# Side-chain changes in a minibinder against a Desulfobacter maturase-domain protein

The target is a group II intron maturase-specific domain-containing protein from Desulfobacter.

Target sequence: MRRSPRSGKWYPHTEPSKRSVERIKATVKRLTHRRRTPISVPNLIDEINYAIQGWSAYFHYKHSTKVLARVKWFTEERVRKHLCVRHKVRTRTNGYKRFSTDFLYNKLYLYRIPTYAKWKRA

Starting binder sequence: DEDDDEFWDEFDDEWDEMLDEIDEIYEEAEEIADRFILLAVQNEGEKGLKKLFRQYKKKMDEEFGPYEDVYENYDEFKEDYKNNAAYRKYFRNQ

A model of the two together, with the target as the first chain:
């Protein structure tokens, strides 16, 4: 049972709190900040994977799939942006071509958060 | 030429702002979806579920157009209903 920070009411832990979602988004934003370009890409992905695997495993059996899908999308986009800045790719269009979703998962080994809902298709 | 810190600061900031705006839109869409799931759990059982899904789709199209949808199809909506129905029955008795 989890208490909502805003209402004080109890909720089963099958739904992530907005606070938990905000925390994982803040973590992903921090890890992908452009100041972190000196960190090797493999190490960066390892740090991101550690964070999102931990978050999703805690909530995997108990989350709404739509929240998992949004965090998945958020992570993909932040990694792509970071790579564009890092590698001096000047346009978002070229960023999506070079750092495609397939590239992120199959070449960089970004952790694929398990979802049922596909609320966005890039 | 592409080492200009001002250019990359603006590139980074503009893309971040765009992603934050899209994320907010998606969060709002999730809130609408949650409202329809709650209605389904409270009032319809499985027989009314397709009607609620059609109403949900109409609302989403009105609010966001063709870009933003939480569920690709009815089966995803139904699965979310099933997960929430078990959760809501348990919590209702608290």
């Amino acid at each position: 049972m989890r208490r909502s920070p805003r209402s004080g009411k109890w909720y089963p832990h099958t739904e992530p709190s907005k606070r938990s979602v905000e925390r994982i988004k803040a973590t992903v934003k921090r890890l992908t900040h452009r100041r972190r370009t000196p960190i090797s890409v493999p190490n960066l992905i390892d740090e991101i994977n550690y964070a999102i695997q931990g978050w999703s495993a805690y909530f995997h059996y108990k989350h709404s799939t739509k929240v998992l899908a949004r965090v998945k999308w958020f992570t993909e986009e932040r990694v792509r942006k970071h790579l564009c800045v890092r590698h001096k790719v000047r346009t978002r269009t070229n960023g999506y071509k070079r750092f495609s979703t397939d590239f992120l998962y199959n070449k960089l080994y970004l952790y694929r958060i398990p979802t049922y809902a596909k609320w966005k298709r890039a | 030429d592409e080492d200009d810190d001002e250019f990359w600061d603006e590139f980074d900031d503009e893309w971040d702002e765009m992603l934050d705006e899209i994320d907010e839109i998606y969060e709002e869409a999730e809130e609408i979806a949650d409202r329809f799931i709650l209605l389904a759990v409270q009032n319809e059982g499985e027989k009314g579920l397709k009607k609620l899904f059609r109403q949900y789709k109409k609302k989403m199209d009105e609010e966001f157009g063709p870009y933003e949808d939480v569920y690709e199809n009815y089966d995803e909506f139904k699965e979310d209903y099933k997960n929430n129905a078990a959760y809501r029955k348990y919590f209702r008795n608290q």

Every structure and every effect on binding described here comes from computation rather than experiment.

## Candidate 1: Tyr87His

If Tyr87His is made in the starting binder, is it worth keeping?

Result: Yes, predicted binding improves. In the binder's third helix, Tyr87 rests against the target's Pro12 and Thr14, whereas the smaller histidine meets target His63. Elsewhere, binder Ala29, Glu30 and Val70 all gain contact with target Trp119, so the benefit may come from a better fit beyond the changed site. This candidate becomes the working design.

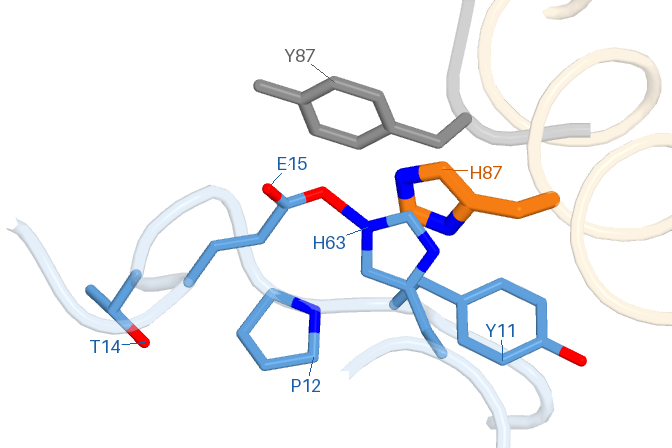
Tyr87His near target Tyr11, Pro12, Thr14 and His63, with the old side chain in gray, the new one in orange and target residues in blue. Throughout, dashed lines are the polar contacts of just the one model drawn; the discussion ignores those that don't recur across predictions.

## Candidate 2: Asp23Tyr/Glu30Ile

True or false: Asp23Tyr/Glu30Ile boosts the working design's predicted affinity.

Result: False; predicted affinity goes down, and the pair is dropped. On the binder's first helix, Asp23 forms salt bridges with target Lys25 and Arg70, while Glu30 pairs with Arg70 and hydrogen-bonds to the backbone of target Val67. Tyr23 reaches target Trp73 and hydrogen-bonds to Arg70, and Ile30 lies against target Lys66 and Arg70. Neither carries a charge, and the new packing probably cannot repay the lost salt bridges.

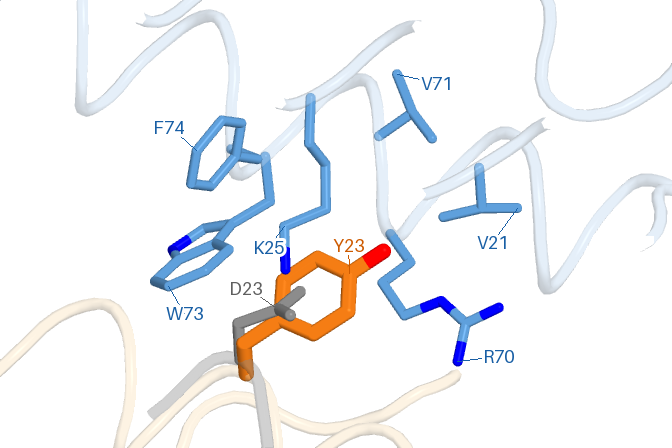
Asp23Tyr with target Lys25, Arg70, Trp73 and Phe74.

## Candidate 3: Asp23Tyr/Glu30Tyr

What happens to modelled affinity when Asp23Tyr/Glu30Tyr is introduced?

Result: Modelled affinity falls, so the working design stands. Binder Tyr23 again touches target Lys25, Arg70, Trp73 and Phe74, and binder Tyr30 meets target Lys66, Arg70 and Ala117. The original salt bridges are again missing. This basic patch seems to prefer acids to added bulk, though the cost cannot be assigned to either change alone.

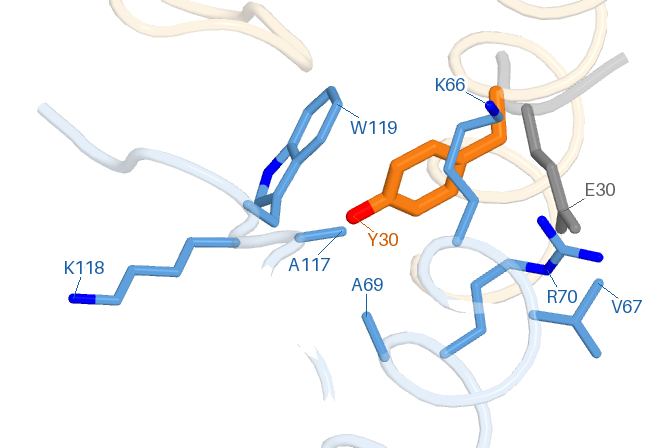
Glu30Tyr with target Lys66, Val67, Arg70, Ala117 and Trp119.

## Candidate 4: Asp9Glu

Only changes that improve predicted binding are kept. Does Asp9Glu qualify?

Result: It doesn't; predicted binding is flat. Asp9, early in the binder's first helix, forms a salt bridge with target Arg34. Glutamate preserves that bridge and lays its longer chain against the arginine, while binder Asp5 loses its own bridge to Arg34. Either acid appears to serve at position 9.

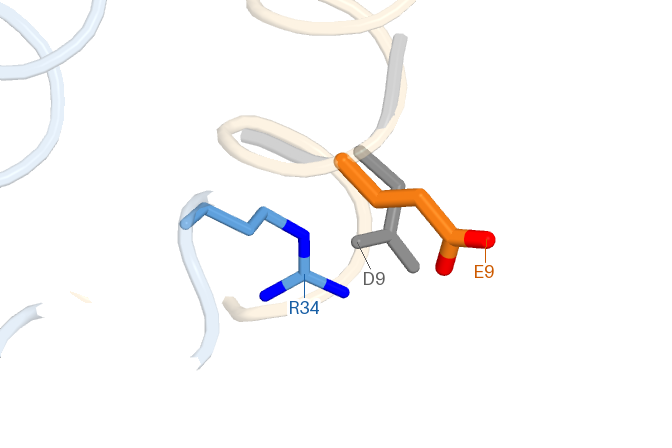
Asp9Glu beside target Arg34.

## Candidate 5: Tyr26Arg

Say Tyr26Arg is built into the binder. Gain, loss, or no real change in computed binding?

Result: No real change is computed, and Tyr26 stays. This first-helix tyrosine contacts target Arg70, Trp73 and Trp119. Arginine keeps Arg70 and Trp73 but lets go of Trp119. Its long chain and flat end may stand in for the ring well enough, despite bringing positive charge to a basic surface.

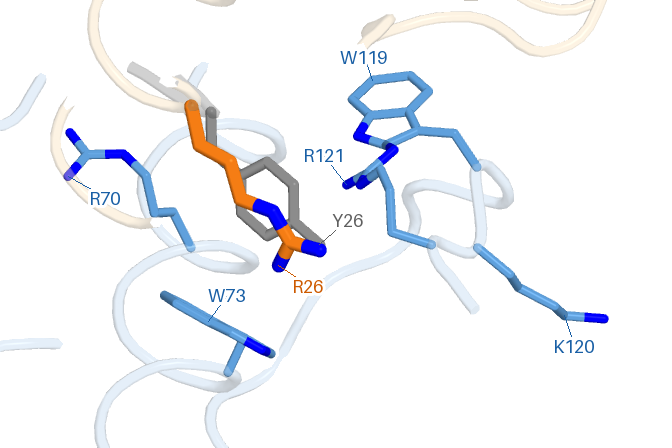
Tyr26Arg with target Arg70, Trp73 and Trp119.

## Candidate 6: Ile22Asp/Tyr90Gly

After Ile22Asp/Tyr90Gly, does predicted binding go down?

Result: No, it is predicted to stay level, and the pair is not carried forward. Ile22 in the binder's first helix leans on target Trp73. Aspartate keeps that contact and adds a salt bridge to target Arg121, perhaps offsetting the loss of hydrophobic surface. In the third helix, neither Tyr90 nor its glycine replacement has a lasting contact with the target in this comparison.

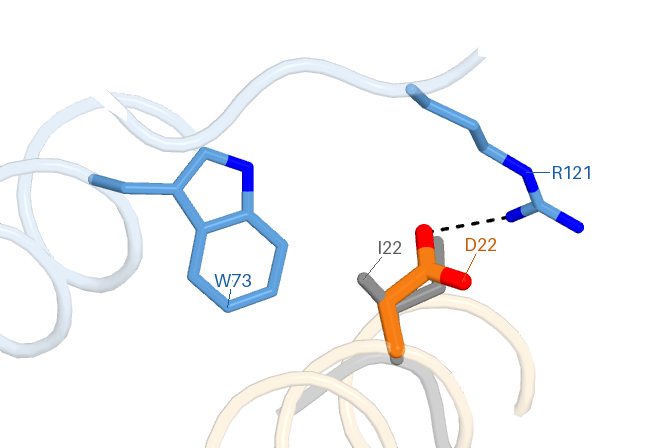
Ile22Asp with target Trp73 and Arg121.

## Candidate 7: Trp15Glu/Asp23Thr

If Trp15Glu/Asp23Thr is adopted, is it worth keeping for binding?

Result: No, predicted binding declines sharply. In the working design, Trp15 on the first helix lies among target Lys81, Cys84, Arg92 and Tyr96, and Asp23 bridges to target Lys25 and Arg70. The candidate cannot be placed reliably on the target, so its contacts are unknown. Removing a large ring and a well-paired acid together plausibly takes away too much of the helix's support.

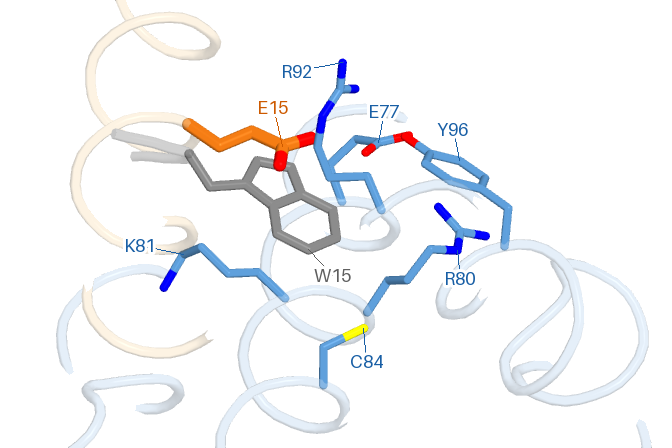
Trp15Glu, laid onto the working design's pose, with target Glu77, Lys81, Cys84, Arg92 and Tyr96.

## Candidate 8: Glu30Lys

True or false: Glu30Lys raises the binder's expected affinity.

Result: False; expected affinity drops, and Glu30 is retained. Lysine still touches target Lys66 and Val67 and finds a salt bridge with target Glu15. However, it gives up the glutamate's bridge to target Arg70, its backbone hydrogen bond to Val67 and its contact with Trp119. Made alone, this change supports the inference from candidates 2 and 3 that an acid suits the position facing Arg70.

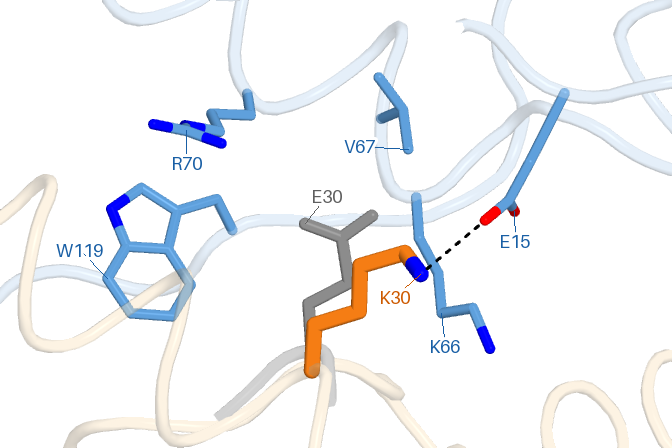
Glu30Lys with target Glu15, Lys66, Val67, Arg70 and Trp119.

## Candidate 9: Ala29His

How does computed affinity respond when Ala29His enters the binder?

Result: Computed affinity falls, so alanine stays. At this first-helix position, both side chains touch target Trp119. Binder Glu72 loses contact with target Lys120, but that also happens in candidate 6 without an overall penalty. Histidine may be too bulky or polar here, though the contacts do not settle the cause.

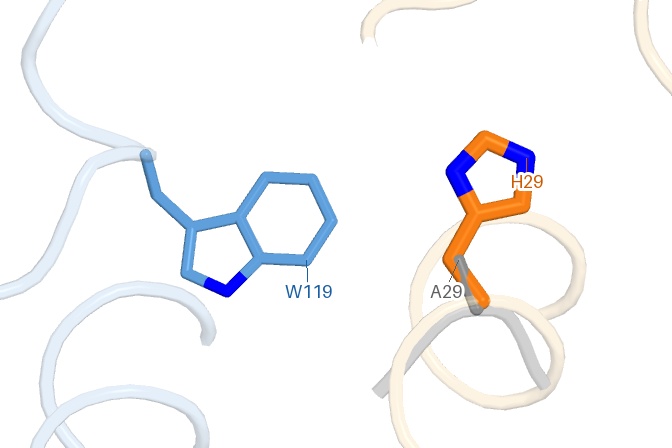
Ala29His beside target Trp119.

## Candidate 10: Asp4Asn/Asp12Arg

Suppose the budget covers only candidates predicted to bind better. Does Asp4Asn/Asp12Arg qualify?

Result: It doesn't; predicted binding goes down steeply. Near the start of the binder's first helix, Asp4 has no persistent target contact, whereas Asp12 touches target Arg34 and forms a salt bridge with target Lys81. No dependable bound arrangement emerges for the candidate. Repulsion of Arg12 by those basic neighbours is the likelier cause, although neither change is tested alone.

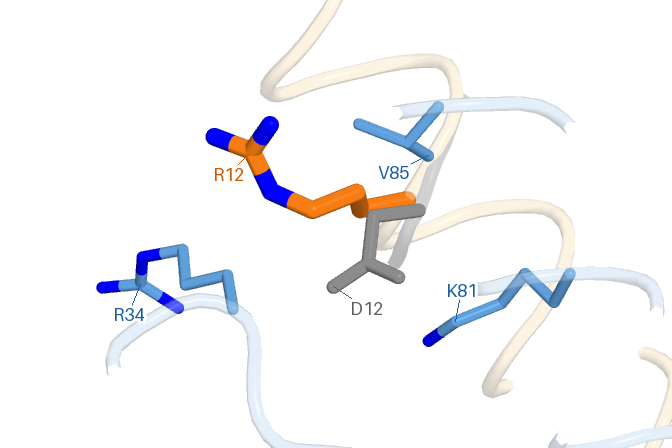
Asp12Arg with target Arg34, Lys81 and Val85.

## Candidate 11: Asp20Leu/Asp80Leu

Say the binder receives Asp20Leu/Asp80Leu. Gain, loss, or no real change?

Result: A loss in predicted binding, so both aspartates remain. Binder Asp20, in the first helix, pairs with target Lys29, and binder Asp80, in the third, pairs with target Lys66. Leu20 finds no stable partner, while Leu80 meets target His13. The binder shifts, and its Tyr26 and Ala29 leave target Trp119, suggesting that one or both acids help hold it in position.

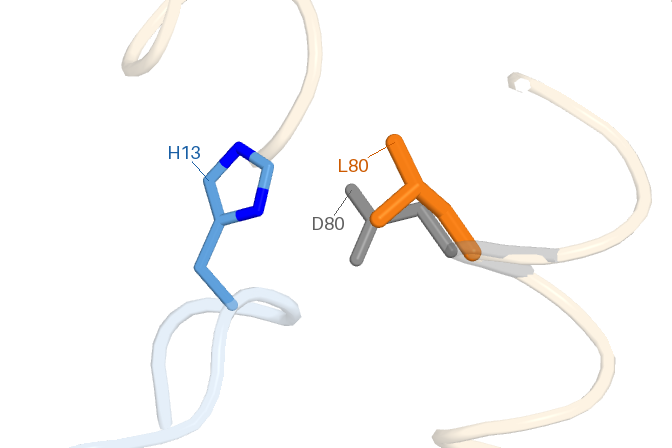
Asp80Leu near target His13, with the earlier binder laid onto the new pose.

## Candidate 12: Tyr26Trp

Does modelled binding weaken after Tyr26Trp?

Result: Yes, modelled binding weakens, and the change is set aside. The larger ring keeps the tyrosine's contact with target Arg70 but loses Trp73 and Trp119, and binder Glu30 also parts from Trp119. Arginine at this position keeps Trp73 and is tolerated, so reaching Trp73 may matter more than being aromatic.

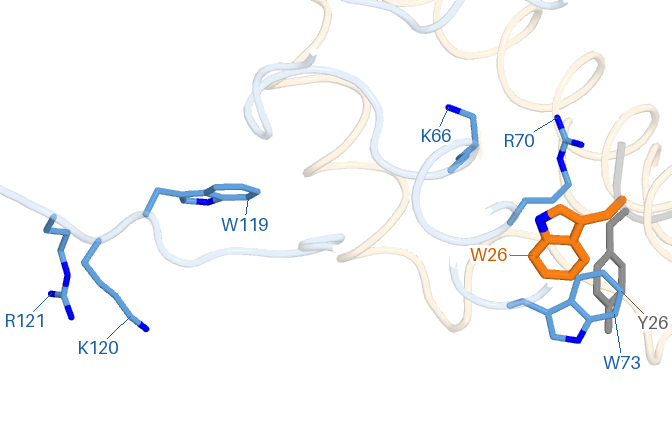
Tyr26Trp with target Lys66, Arg70, Trp73 and Trp119.

## Candidate 13: Phe11Val

Is Phe11Val worth adopting for the sake of binding?

Result: Not especially; predicted binding barely changes, and Phe11 stays. This first-helix ring covers target Cys84, Val85, Arg90 and Thr91, whereas valine only grazes Val85. New contacts may compensate, including a salt bridge from binder Asp3 to target Lys88 and packing of binder Trp8 against target Arg34. Alternatively, the ring may contribute less than its contacts suggest.

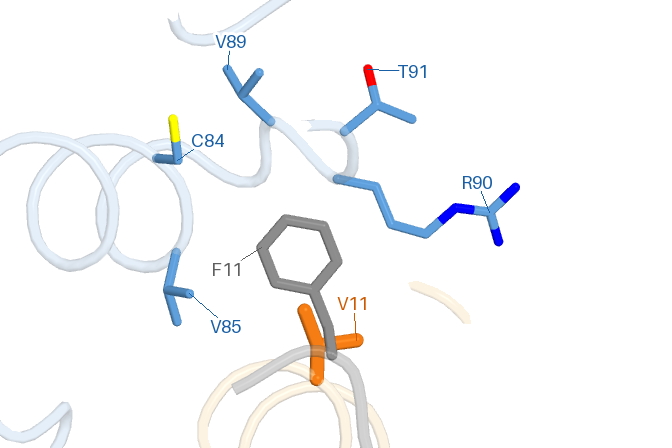
Phe11Val with target Cys84, Val85, Arg90 and Thr91.

## Candidate 14: Asp69Gln/Glu72Tyr

True or false: Asp69Gln/Glu72Tyr increases computed affinity.

Result: False; computed affinity goes down, and the working design is unchanged. Both acids sit in a binder loop near target Lys120, which Glu72 contacts and Asp69 only brushes. Neither replacement holds on to the target. Because candidate 6 tolerates losing the Glu72 contact, the cost may instead reflect reduced negative charge near the target's basic tail.

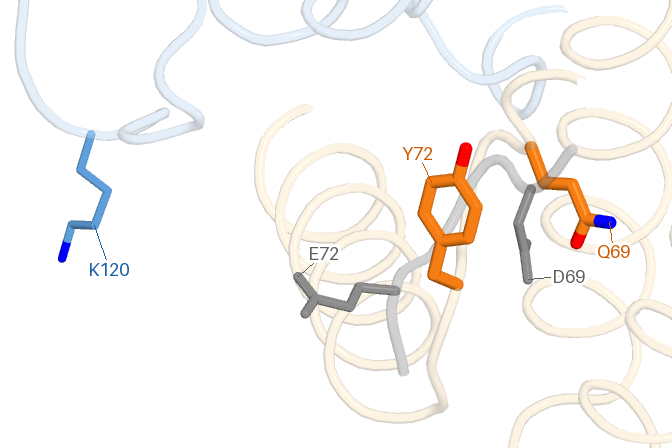
Asp69Gln/Glu72Tyr near target Lys120.

## Candidate 15: Phe11Gln

What happens to predicted affinity when Phe11Gln is introduced?

Result: Predicted affinity holds steady, and the change is not kept. Glutamine trades the ring's broad contact for a light touch on target Arg90, while binder Trp8 and Asp9 settle against target Arg34. With both a small hydrophobic residue and a polar one tolerated, binder position 11 appears not to need a ring.

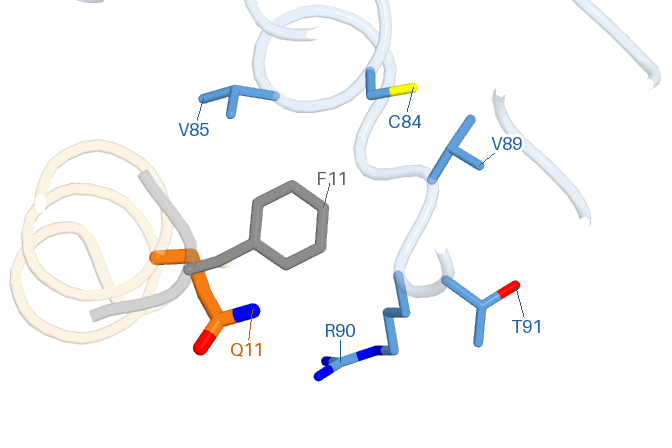
Phe11Gln with target Cys84, Val85, Arg90 and Thr91.

## Candidate 16: Asp34Trp

If better predicted binding is the requirement, does Asp34Trp qualify?

Result: It doesn't; predicted binding goes down. Asp34, far along the binder's first helix, forms a salt bridge with target Lys66. Tryptophan meets target Ser64 instead, and the binder moves, drawing its Tyr26 and Ala29 away from target Trp119. The missing charge, the added bulk or both could be responsible.

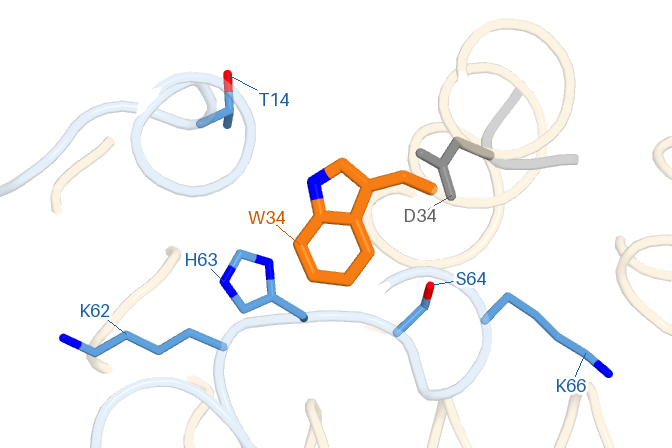
Asp34Trp with target Lys62, His63, Ser64 and Lys66.

## Candidate 17: Glu72Phe

Say Glu72Phe is engineered into the binder. Gain, loss, or no real change?

Result: A loss in modelled binding, so Glu72 remains. This loop position switches from target Lys120 to target Lys66 as the binder repositions. The backbone of binder Tyr71 gains a hydrogen bond to Lys66, but binder Tyr26 and Ala29 lose target Trp119. As in candidates 11 and 16, replacing acidic with hydrophobic side chains seems to favor a less useful placement.

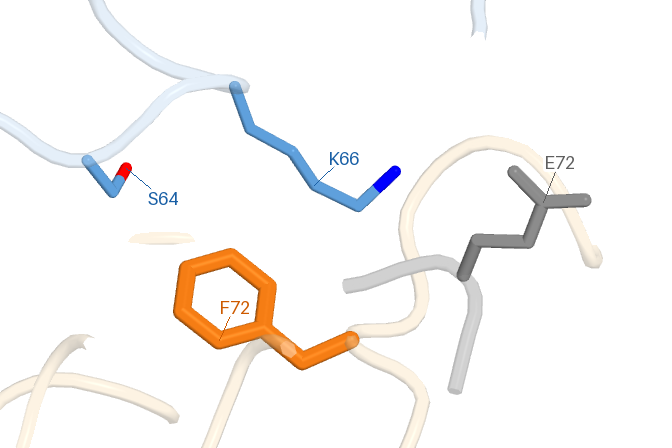
Glu72Phe with target Ser64 and Lys66, the earlier binder laid onto the new pose.

## Candidate 18: Trp15Tyr/Leu19Ile

After Trp15Tyr/Leu19Ile, does predicted binding go down?

Result: No, it is predicted to go up, and this becomes the working design. On the binder's first helix, Tyr15 retains the tryptophan's contacts with target Lys81 and Arg92, gives up Cys84 and Tyr96, and hydrogen-bonds to target Glu77. One turn along, Ile19 keeps the leucine's contacts with target Trp73, Glu77 and Arg78 and adds Phe74 and Lys81. A ring with a polar tip and a differently branched neighbour may fit this target helix more closely, but neither change can be credited alone.

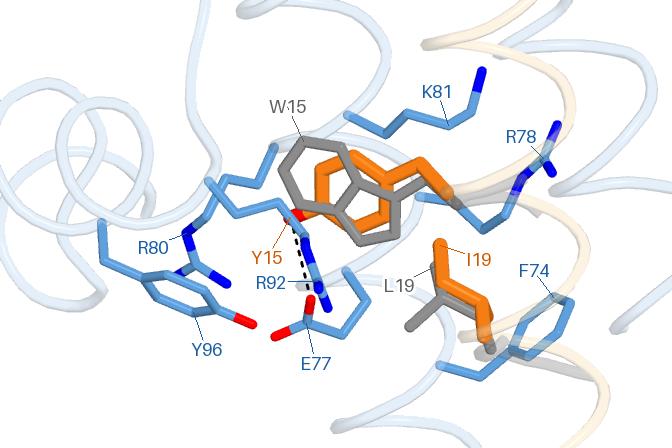
Trp15Tyr/Leu19Ile with target Phe74, Glu77, Arg78, Lys81 and Arg92.

## The resulting design

The design with the best predicted binding carries Trp15Tyr/Leu19Ile/Tyr87His.

Its sequence: DEDDDEFWDEFDDEYDEMIDEIDEIYEEAEEIADRFILLAVQNEGEKGLKKLFRQYKKKMDEEFGPYEDVYENYDEFKEDYKNNAAHRKYFRNQ

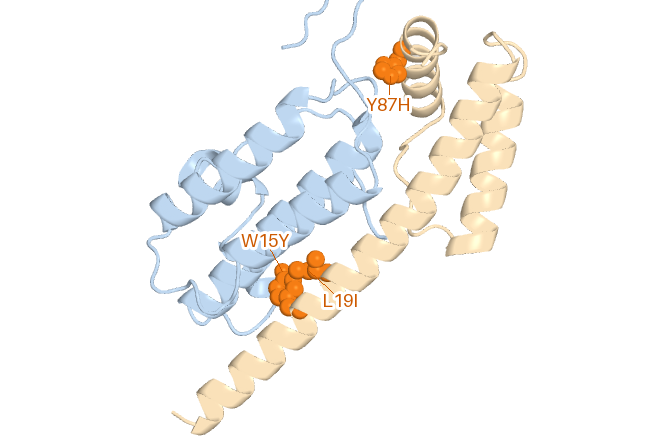
The whole final complex, with the target in pale blue, the binder in pale orange and the side chains of Trp15Tyr/Leu19Ile/Tyr87His as orange spheres.

## What this target wants from a binder

The predictions favor a long helix whose acids face the target's lysines and arginines. Binder Asp12 pairs with target Lys81, Asp20 with Lys29, Asp23 with Lys25 and Arg70, and Glu30 with Arg70, while binder Asp34 and third-helix Asp80 pair with target Lys66. Single changes support Glu30, Asp34 and the loop residue Glu72; evidence for the others comes from paired changes.

Among these charges, the predictions favor well-fitted side chains: binder Tyr15 together with Ile19 against the target helix from Trp73 to Lys81, a residue at binder position 26 that reaches Trp73, and a small Ala29 beside target Trp119. Histidine is preferred to tyrosine at binder position 87, near target His63. There is latitude at binder position 9, which accepts either acid, and position 11, which accepts valine or glutamine.

The predictions argue against putting positive charge at binder position 30, and probably 12, against exchanging interface acids for hydrophobic or aromatic residues, and against tryptophan at 26 or histidine at 29. Removing the ring at 15 together with the acid at 23 is predicted to be especially costly.